# Reading an antibody interface on a 4-fold beta flower domain

The target is a 4-fold beta flower domain-containing protein from Flavobacteriaceae.

Target sequence: MQAIYNKQGFTVGWLSGKDLYTTNGYFIGYLIGNAVYNHKSQYCGTLKQSFFRDYNGNVVGFLKGAKGGPSLPSLKSLPNKPIKKSRASTKVAPPAPSAKPSKPSWSKLNWEVFMK

Starting antibody, VH and VL, each numbered sequentially from its first residue: VH: QVQLTESGPGLVAPSQSLSITCTVSGFSLTDYHIHWVRQPPGKGLEWLVVIYSYGSTDYNSALKSRLSISKDNSKSQVFLKMNSLQTDDTAMYYCARGFGDDYWGQGTTLTVSS VL: DIELTQSPATLSVTPGDSVSLSCRASQSVRPHLHWYQQKSHESPRLLIKYIETLDSGIPSRFSGSGSGTDFTLSINSVETEDFGMYFCQQYLESPYTFGGGTKLEIK

In silico complex, binder last:
């Protein structure tokens, strides 16, 4: 599992393989290529160069080692990795829309709003 | 069985600091965000601050210089502090578990008066 | 900051009337718009989440609608228990904000 960090350096979720989990191990979404989908198979944004970006190209979260975006915070202490809960079945995801240009700014969305 | 209960000093003199505690039961603070909202007498609701389940915070920009929030997950307590109190800080203070999720405390009244 | 403007400030109605309460946002907040009811001397109560979804236990006479920036709470056949304050609230981005409220009172 890789920690997903917010603009304050807190772990907001986990990436495991292609699947996204809450800090408590609940399945909340998945990746297809660079496209990020929530558990209802709705398009949320992209993961490129270790940056999660909203539909306007602003950064909502990042993986360790991300470069080429906004200034990154100091990382907070990593929480205990959760036990993964049952992965729900998902509908067939629709095609991703064209991504907006990547911006060097933070999204105003928190992680939960982004994944909703 | 979910409950939130606010406790605070009731009456505070101007220029002093407020410290109020939200004690929660029936859920873990590692699973849910906690917000503070206040309501002056006869007026509307004003959002103050959130502490997220993971520890991050966001503040009302107009009050940010006077507010701080923290929590103790093991004690199921969230702490709101506000400095430099003025009479217009007189209000009912609520803690609430997330918006779109219907759990509010009963509130605690703060009166700022000499 | 996202500003929410509610109108009217006060509605005076007789039980059995149907009413609509307006909330206008300074920018799009879809779908992160919620409605709360507050009766005298009580904590706020969630009525409607995400523009149109009734919270558990809320009577079907309540409904929500809207698009982009303009949102409506409707009460079909007001009951005496419905009198009180109604607030809209956005949860799209911080600072999270409430509208100024609409008071529903008996005529």
């Amino acid at each position: 599992m890789q920690a997903i960090y917010n603009k304050q350096g807190f772990t907001v979720g986990w990436l495991s393989g292609k699947d996204l989990y809450t800090t408590n191990g609940y399945f909340i979404g998945y990746l297809i290529g660079n496209a990020v989908y929530n558990h209802k198979s709705q398009y949320c944004g992209t993961l490129k160069q270790s940056f999660f970006r909203d539909y306007n190209g602003n950064v909502v979260g990042f993986l360790k080692g991300a470069k080429g975006g906004p200034s990154l915070p100091s990382l907070k202490s990593l929480p205990n990795k959760p036990i993964k809960k049952s992965r729900a079945s998902t509908k067939v995801a629709p095609p991703a829309p064209s991504a907006k240009p990547s911006k060097p700014s933070w999204s105003k969305l928190n992680w939960e709003v982004f994944m909703k | 069985q979910v409950q939130l209960t606010e406790s605070g000093p009731g009456l505070v003199a101007p220029s002093q600091s407020l410290s109020i505690t939200c004690t929660v039961s029936g859920f873990s603070l590692t699973d849910y965000h906690i917000h503070w909202v206040r309501q002056p007498p006869g007026k509307g609701l004003e959002w103050l601050v959130v502490i997220y389940s993971y520890g991050s915070t966001d503040y009302n920009s107009a009050l940010k210089s006077r507010l701080s929030i923290s929590k103790d997950n093991s004690k199921s307590q969230v702490f709101l502090k506000m400095n430099s109190l003025q009479t217009d800080d007189t209000a009912m203070y609520y803690c609430a578990r997330g918006f779109g999720d219907d759990y509010w405390g009963q509130g605690t009244t703060l009166t700022v008066s000499s | 900051d996202i500003e929410l403007t509610q109108s009217p400030a006060t509605l005076s109605v007789t039980p059995g009337d149907s009413v609509s309460l307006s909330c206008r946002a300074s920018q799009s907040v879809r779908p992160h718009l919620h409605w709360y009811q507050q009766k005298s001397h009580e904590s706020p109560r969630l009525l409607i989440k995400y523009i149109e979804t009734l919270d558990s236990g809320i009577p079907s006479r309540f409904s929500g609608s809207g698009s982009g920036t303009d949102f409506t709470l409707s009460i079909n056949s007001v009951e005496t228990e419905d009198f009180g304050m109604y607030f809209c609230q956005q949860y799209l981005e911080s600072p999270y904000t409430f509208g100024g409220g609409t008071k529903l009172e008996i005529k």

The structures and effects described here were computed with a prediction model, not measured, and real binding may differ.

## CDR-H1 and the loops beside it

The first variant carried two mutations, VH Thr30→Asp in CDR-H1 and VL Tyr96→Pro in CDR-L3. All told, the Thr30→Asp and Tyr96→Pro variant was predicted to bind the target much more weakly, so the starting design remained the reference, the best design so far. In that reference, the backbone of VH Thr30 hydrogen-bonded to target Asn24, while VL Tyr96 hydrogen-bonded to target Asn110. The model could not settle on a placement for the variant, so its new contacts cannot be read. Proline has no hydroxyl with which to replace the tyrosine's hydrogen bond, which may have contributed, but the two mutations were never separated.

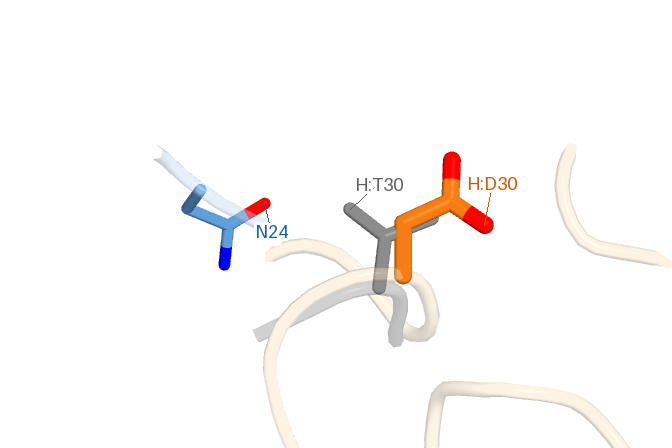
Close-up of VH Thr30→Asp near target Asn24, with the old side chain in gray, the new one in orange and the target in blue, the variant being laid onto the earlier design's pose. The close-ups each come from a single predicted structure, whose polar contacts are dashed; the text follows the consensus of the predictions, so the two can differ.

The next variant had a single mutation, VH Ile34→Val, near the end of CDR-H1. According to the prediction, Ile34→Val made the binder much worse at holding the target, and the mutation was not kept. Ile34 had no steady contact with the target, and the variant gave no reliable pose to compare. The contacts therefore do not explain the result. Valine is slightly smaller than isoleucine, and one possibility is that the loss of bulk disturbed the packing within VH that supports its loops.

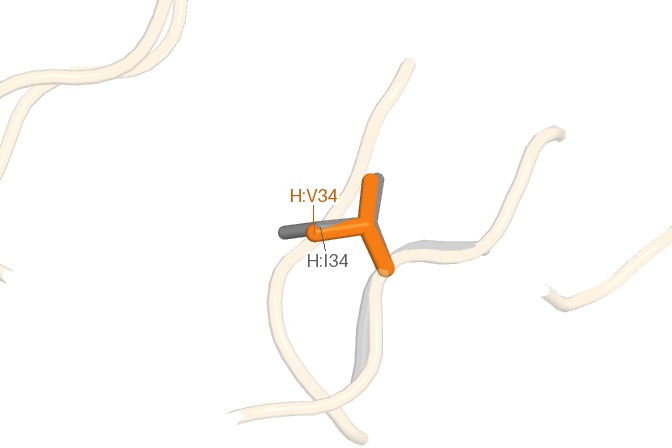
Close-up of VH Ile34→Val, laid onto the earlier design's pose, with no target residue close enough to be drawn.

The following variant combined VH His33→Ser in CDR-H1 with VH Gly98→Leu in CDR-H3. Following His33→Ser and Gly98→Leu, the target was expected to be bound better than by the reference, and this variant became the new reference. His33 had only grazed target Glu112, whereas Ser33 hydrogen-bonded to it. A small polar side chain suits a carboxylate, which may account for part of the gain. Residue 98 had no steady contact with the target before or after, but its neighbor VH Phe99 now packed on Glu112, and the side chain of VH Thr30 gained a hydrogen bond to Asn24. In exchange, VL Tyr50 lost its packing on target Lys116. Because the mutations arrived together, the benefit cannot be assigned to either one.

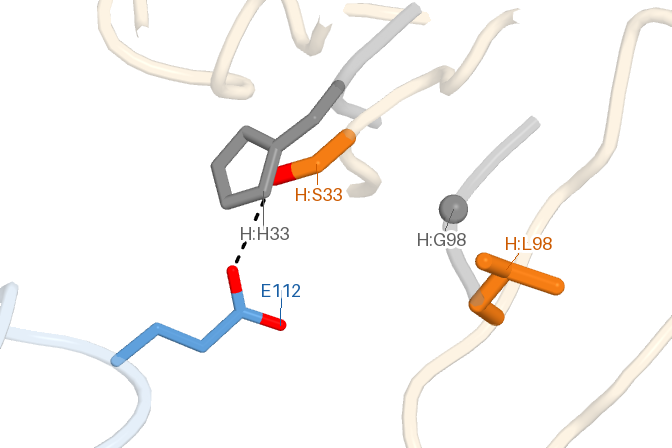
Close-up of VH His33→Ser and Gly98→Leu, with target Glu112 drawn.

## CDR-H2, CDR-H3 and the VH interior

The next variant changed two aromatic residues, with VH Tyr54→Gly in CDR-H2 and VH Phe99→Leu in CDR-H3. Relative to the reference, Tyr54→Gly and Phe99→Leu were predicted to make the interaction with the target much weaker, and neither was carried forward. Tyr54 had packed on target Val12 and hydrogen-bonded to Asn110. Phe99 had packed on Glu112 and Val113, while its backbone hydrogen-bonded to Lys116. No dependable pose emerged for the variant. Glycine has no side chain to supply either of Tyr54's contacts, a plausible reason for the loss, although the pair leaves open how much each mutation contributed.

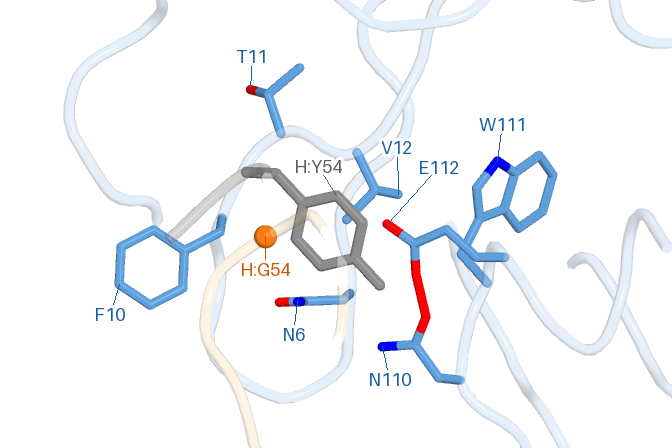
Close-up of VH Tyr54→Gly, with target Asn6, Phe10, Thr11, Val12, Asn110, Trp111 and Glu112 drawn.

VH Ile34→Val was then tried again, this time in the reference carrying Ser33 and Leu98. All told, the Ile34→Val variant was predicted to bind the target more weakly, and Ile34 stayed. The drop was plain but smaller than in the starting design. This time the pose could be read, and it showed no steady target contact for either side chain. The interface again offers no direct explanation. An indirect effect through the packing of VH remains a reasonable inference, since it fits both tests.

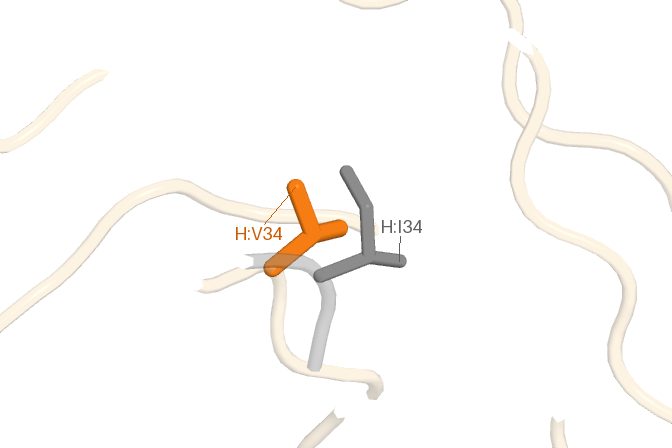
Close-up of VH Ile34→Val in the updated reference, with no target residue close enough to be drawn.

## CDR-L3 and the target's lysines

Attention now moves to VL, where the next variant carried Glu93→Asn in CDR-L3. According to the prediction, Glu93→Asn made the binder worse at holding the target, and the glutamate was retained. Glu93 had packed against target Lys108. Asn93 made only marginal contact with Lys108 and Leu109. Elsewhere, VH Ser56 gained a hydrogen bond to target Gln8, but this did not make up the difference. Asparagine is shorter and uncharged, so the likely cost was losing a negative charge beside a positively charged lysine.

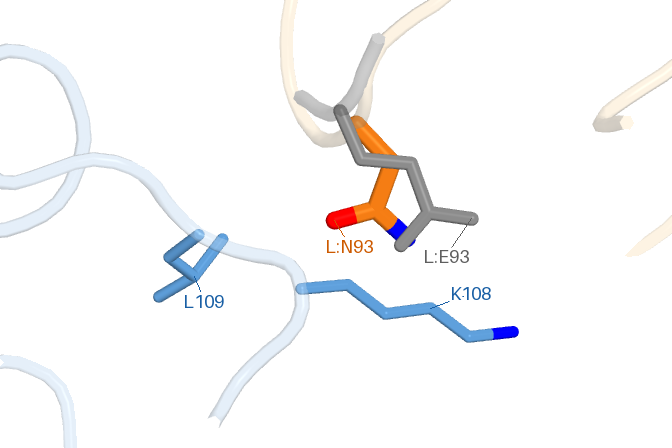
Close-up of VL Glu93→Asn, with target Lys108 and Leu109 drawn.

The next variant introduced two large aromatic side chains, VH Gly55→Phe in CDR-H2 and VL Tyr91→Trp in CDR-L3. Following Gly55→Phe and Tyr91→Trp, the target was expected to be bound better than by the reference, so both mutations were carried forward. Phe55 packed on target Phe10, which Gly55 had scarcely reached. Trp91 packed on Lys116, where Tyr91 had packed on Val113. The surroundings shifted too: the side chain of VH Tyr54 hydrogen-bonded to the backbone of Glu112, VH Ser56 exchanged its packing on Phe10 for a hydrogen bond to Gln8, and VH Phe99 packed on Lys116. A broad aromatic ring can sit well against a lysine side chain, which may favor Trp91, but this variant alone cannot say which mutation helped.

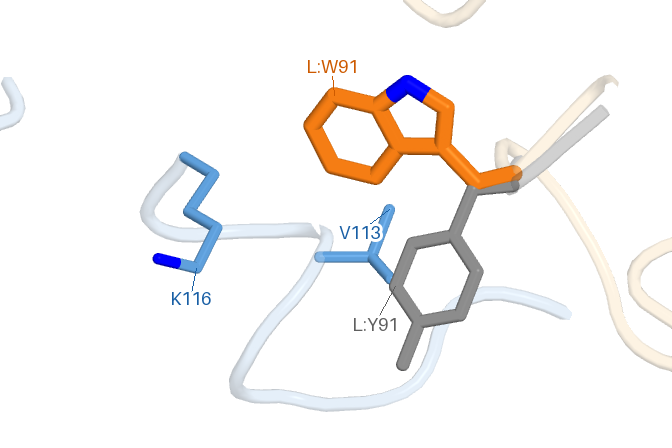
Close-up of VL Tyr91→Trp, with target Val113 and Lys116 drawn.

## CDR-H2 and CDR-H1 along the target's loops

The next variant carried VH Thr57→Gly, late in CDR-H2. Relative to the reference, Thr57→Gly was predicted to make the interaction with the target much weaker, and Thr57 was kept. Its contact with target Gln8 had been slight in this reference, so the size of the effect is not explained by what was visibly lost. The model also failed to place the variant with any certainty. Glycine is more flexible than threonine, and a looser CDR-H2 is one possible cause.

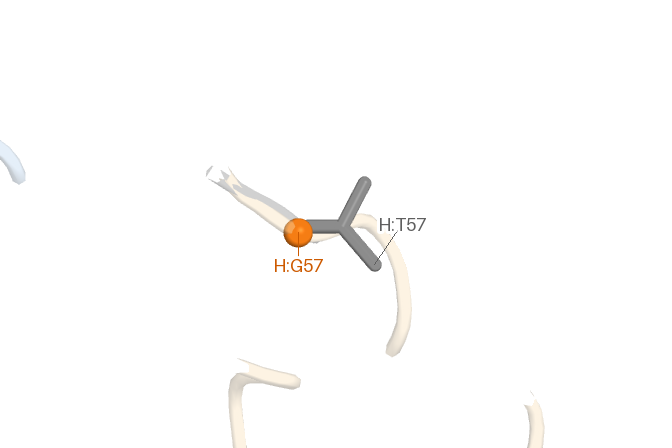
Close-up of VH Thr57→Gly, laid onto the earlier design's pose, with no target residue close enough to be drawn.

VH Thr30, in CDR-H1, was next changed by itself, to leucine. All told, the Thr30→Leu variant was predicted to bind the target much more weakly, and the threonine remained. Thr30 had hydrogen-bonded to target Asn24 through both its backbone and its side chain. Leu30 packed on Asn24 instead, and its backbone hydrogen bond moved to Thr23. VH Asp31 gained packing on Asn24 and Tyr26, while VH Tyr54 lost its hydrogen bond to the backbone of Glu112. The probable problem is that a greasy side chain cannot hydrogen-bond to the polar asparagine as threonine did.

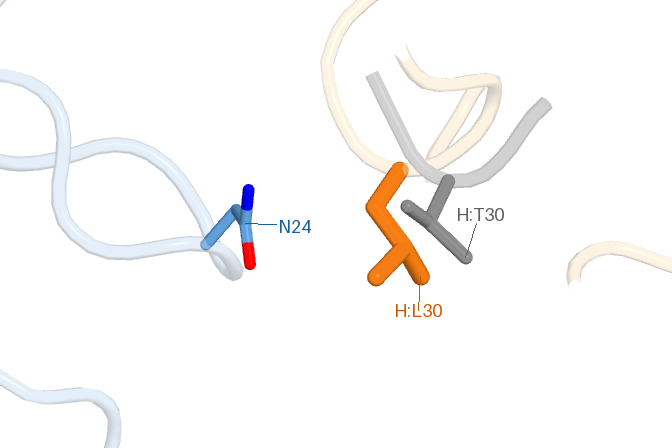
Close-up of VH Thr30→Leu, with target Asn24 drawn.

The next variant placed an arginine in each chain, VH Tyr54→Arg in CDR-H2 and VL Tyr96→Arg in CDR-L3. According to the prediction, Tyr54→Arg and Tyr96→Arg made the binder much worse at holding the target, and both tyrosines stayed. Tyr54 had packed on Val12 and Asn110 and hydrogen-bonded to Asn110 and to the backbone of Glu112. Tyr96 had packed on Val113. The arginines could not be placed with confidence. Arginine is charged and lacks an aromatic ring, making it a doubtful substitute beside valines, but the two positions cannot be judged separately here.

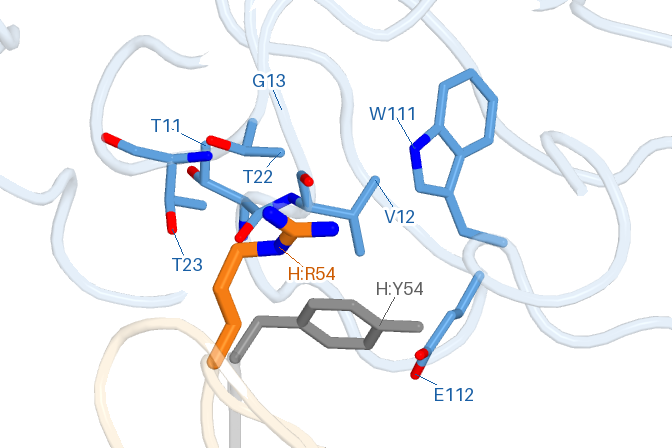
Close-up of VH Tyr54→Arg, laid onto the earlier design's pose, with target Thr11, Val12, Gly13, Thr22, Thr23, Trp111 and Glu112 drawn.

VH Ser33→Ile in CDR-H1 was then combined with VL Tyr96→Phe in CDR-L3. Following Ser33→Ile and Tyr96→Phe, the target was expected to be bound much worse than by the reference, which was left unchanged. Ser33 had hydrogen-bonded to Glu112, and Tyr96 had packed on Val113. No trustworthy pose was obtained. Isoleucine cannot hydrogen-bond to Glu112 through its side chain, which is a likely contributor. Phenylalanine keeps the ring of tyrosine, so its share of the loss is harder to guess.

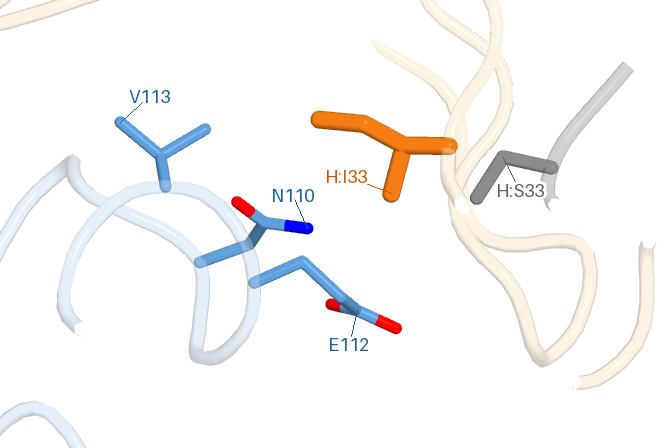
Close-up of VH Ser33→Ile, with target Asn110, Glu112 and Val113 drawn.

The next variant returned to CDR-H2 with VH Phe55→Gly, restoring the original residue while VL Trp91 stayed in place. Relative to the reference, Phe55→Gly was predicted to make the interaction with the target stronger, and the variant became the new reference. Phe55's packing on Phe10 dwindled to a slight touch, but VH Ser56 packed on Phe10 again, giving up its hydrogen bond to Gln8. The bulky ring may have crowded Ser56 out of that place. The result also clarifies the earlier pair: with Gly55 restored, the remaining change was Tyr91→Trp, which was therefore predicted to help without Phe55.

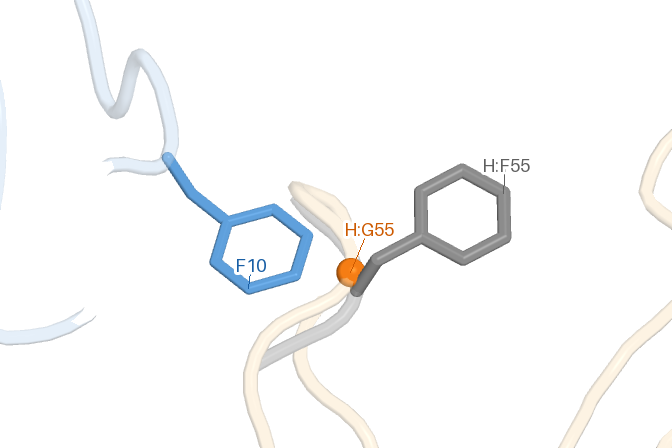
Close-up of VH Phe55→Gly, with target Phe10 drawn.

## CDR-H2, CDR-L2 and CDR-H3 around the target's C-terminal segment

The next variant combined VH Asp58→His in CDR-H2 with VL Tyr50→Glu in CDR-L2. All told, the Asp58→His and Tyr50→Glu variant was predicted to bind the target much more weakly, and neither mutation was kept. Asp58 had barely met Asn110, and Tyr50 had only brushed Lys40 and Lys116. An acid near two lysines might look attractive on charge alone, yet no confident placement resulted. Such faint contacts do not explain so large a loss, and the culprit could be either mutation or both.

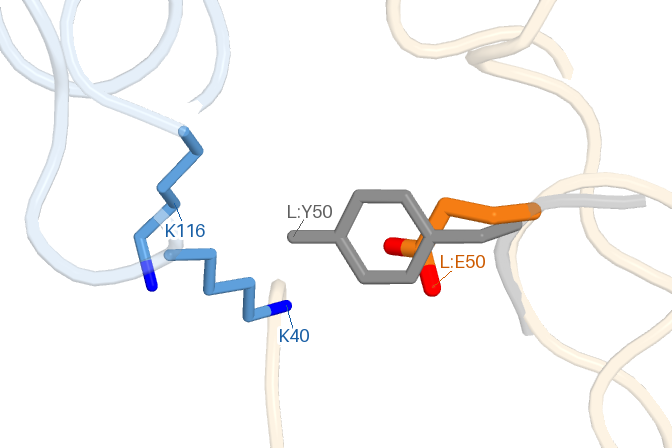
Close-up of VL Tyr50→Glu, laid onto the earlier design's pose, with target Lys40 and Lys116 drawn.

VH Tyr54 in CDR-H2 was now mutated alone, to lysine. According to the prediction, Tyr54→Lys made the binder much worse at holding the target, and Tyr54 remained. In the reference, it packed on Val12 and hydrogen-bonded to Asn110 and the backbone of Glu112. The lysine variant had no pose firm enough to interpret. Lysine can hydrogen-bond, but it has no aromatic ring to lay against Val12, and this probably mattered. With no second mutation present, the loss can be assigned to this position.

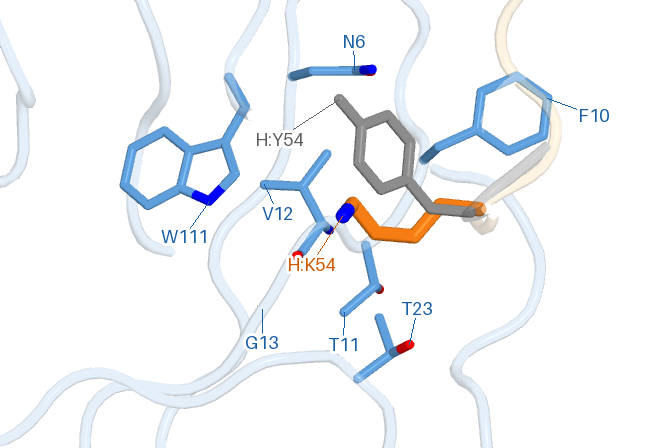
Close-up of VH Tyr54→Lys, laid onto the earlier design's pose, with target Asn6, Phe10, Thr11, Val12, Gly13, Thr23 and Trp111 drawn.

Another variant paired VH Tyr54→Leu with VH Asp58→Glu, both in CDR-H2. Following Tyr54→Leu and Asp58→Glu, the target was expected to be bound much worse than by the reference, and both original residues stayed. Leucine could in principle still pack on Val12, but it cannot replace the hydrogen bonds of Tyr54 to Asn110 and the Glu112 backbone. That is the likeliest reason, though the model again found no clear pose, and the effect of lengthening Asp58, which barely contacted Asn110, remains unknown.

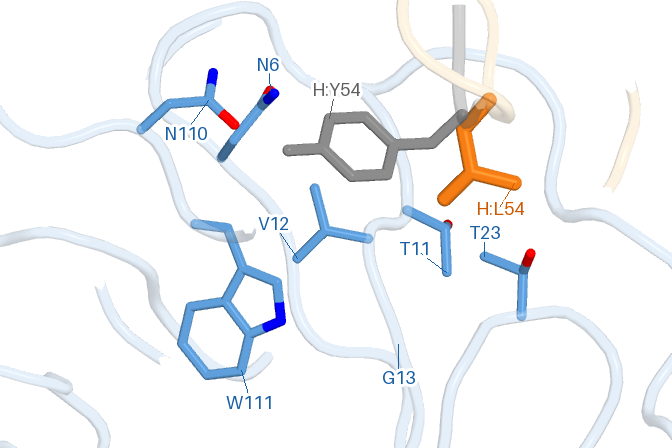
Close-up of VH Tyr54→Leu, laid onto the earlier design's pose, with target Asn6, Thr11, Val12, Gly13, Thr23, Asn110 and Trp111 drawn.

The next variant carried VH Phe99→Tyr in CDR-H3, which adds a single hydroxyl. Relative to the reference, Phe99→Tyr was predicted to make the interaction with the target much weaker, and the phenylalanine was retained. Tyr99 still packed on Val113 and Lys116 but lost the packing on Glu112. VH Tyr54 lost its hydrogen bonds to Asn110 and the Glu112 backbone, and VL Tyr96 gave up its packing on Val113. New hydrogen bonds appeared from VH Tyr52 and VL Tyr96 to Asn110 and from VH Ser56 to Gln8, yet the predicted balance was unfavorable. The added polar group may have fitted poorly in this packed spot.

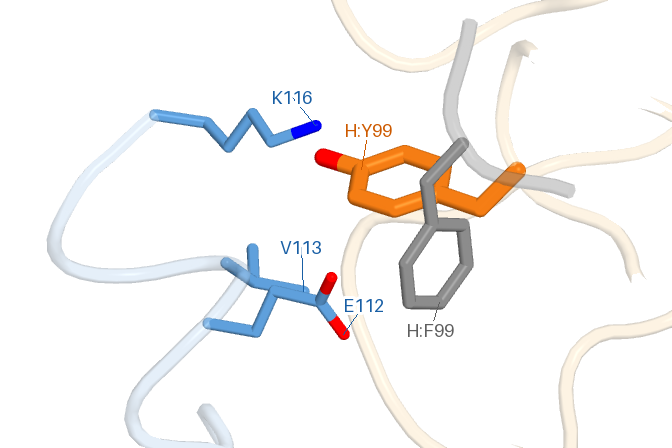
Close-up of VH Phe99→Tyr, with target Glu112, Val113 and Lys116 drawn.

## The finished design

That was the last variant. The best design overall was the one reached when Gly55 was restored. It differed from the starting antibody by VH His33→Ser, VH Gly98→Leu and VL Tyr91→Trp, and was predicted to bind the target far better than the starting antibody did.

Final design, VH and VL: VH: QVQLTESGPGLVAPSQSLSITCTVSGFSLTDYSIHWVRQPPGKGLEWLVVIYSYGSTDYNSALKSRLSISKDNSKSQVFLKMNSLQTDDTAMYYCARLFGDDYWGQGTTLTVSS VL: DIELTQSPATLSVTPGDSVSLSCRASQSVRPHLHWYQQKSHESPRLLIKYIETLDSGIPSRFSGSGSGTDFTLSINSVETEDFGMYFCQQWLESPYTFGGGTKLEIK

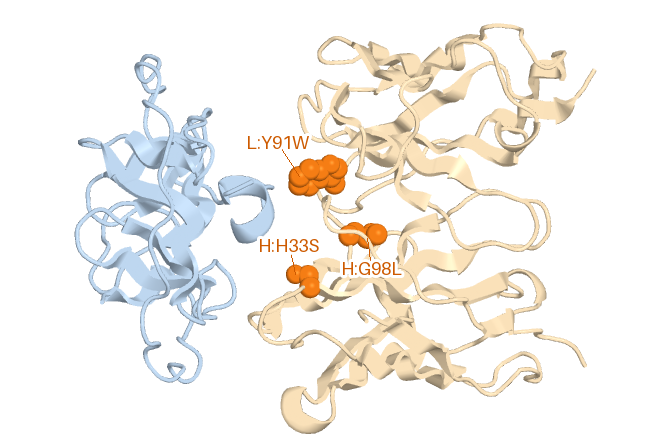
The whole final complex, with the target in pale blue, the binder in pale orange and the side chains that differ from the start as orange spheres.

## What this target wants from a binder

The predictions favor a VH that does most of its work through CDR-H1 and CDR-H2, with an aromatic anchor from CDR-H3. The clearest demand was at VH position 54, which calls for a tyrosine: a ring to pack on target Val12 and a hydroxyl to hydrogen-bond near Asn110 and Glu112. Lysine failed there alone, and glycine, arginine and leucine failed in company with other mutations.

At VH position 99, the predictions favor phenylalanine against Glu112, Val113 and Lys116; even tyrosine was much worse. Position 30 suits a small polar residue facing Asn24, since leucine was much worse, and aspartate also failed, though alongside another mutation. Serine at position 33 fits beside Glu112, but its benefit came together with Leu98, and the failure of isoleucine there came with a VL change.

Some VH positions mattered despite slight or absent contacts. Ile34 was better left alone, as valine was worse in both designs tested, and Thr57 was much preferred to glycine. At position 55, glycine was favored over phenylalanine, a reminder that added packing is not always added strength.

On VL, the predictions favor tryptophan at position 91, packed on Lys116, and an acidic residue at position 93, near Lys108. Tyr96 is best kept for now: proline, arginine and phenylalanine all appeared in failing variants, but never alone. The same doubt covers VH Asp58 and VL Tyr50. Overall, the predictions advise against removing the central aromatics, putting greasy side chains where Asn24 or Glu112 can be hydrogen-bonded, or assuming that a new charge near a lysine will help.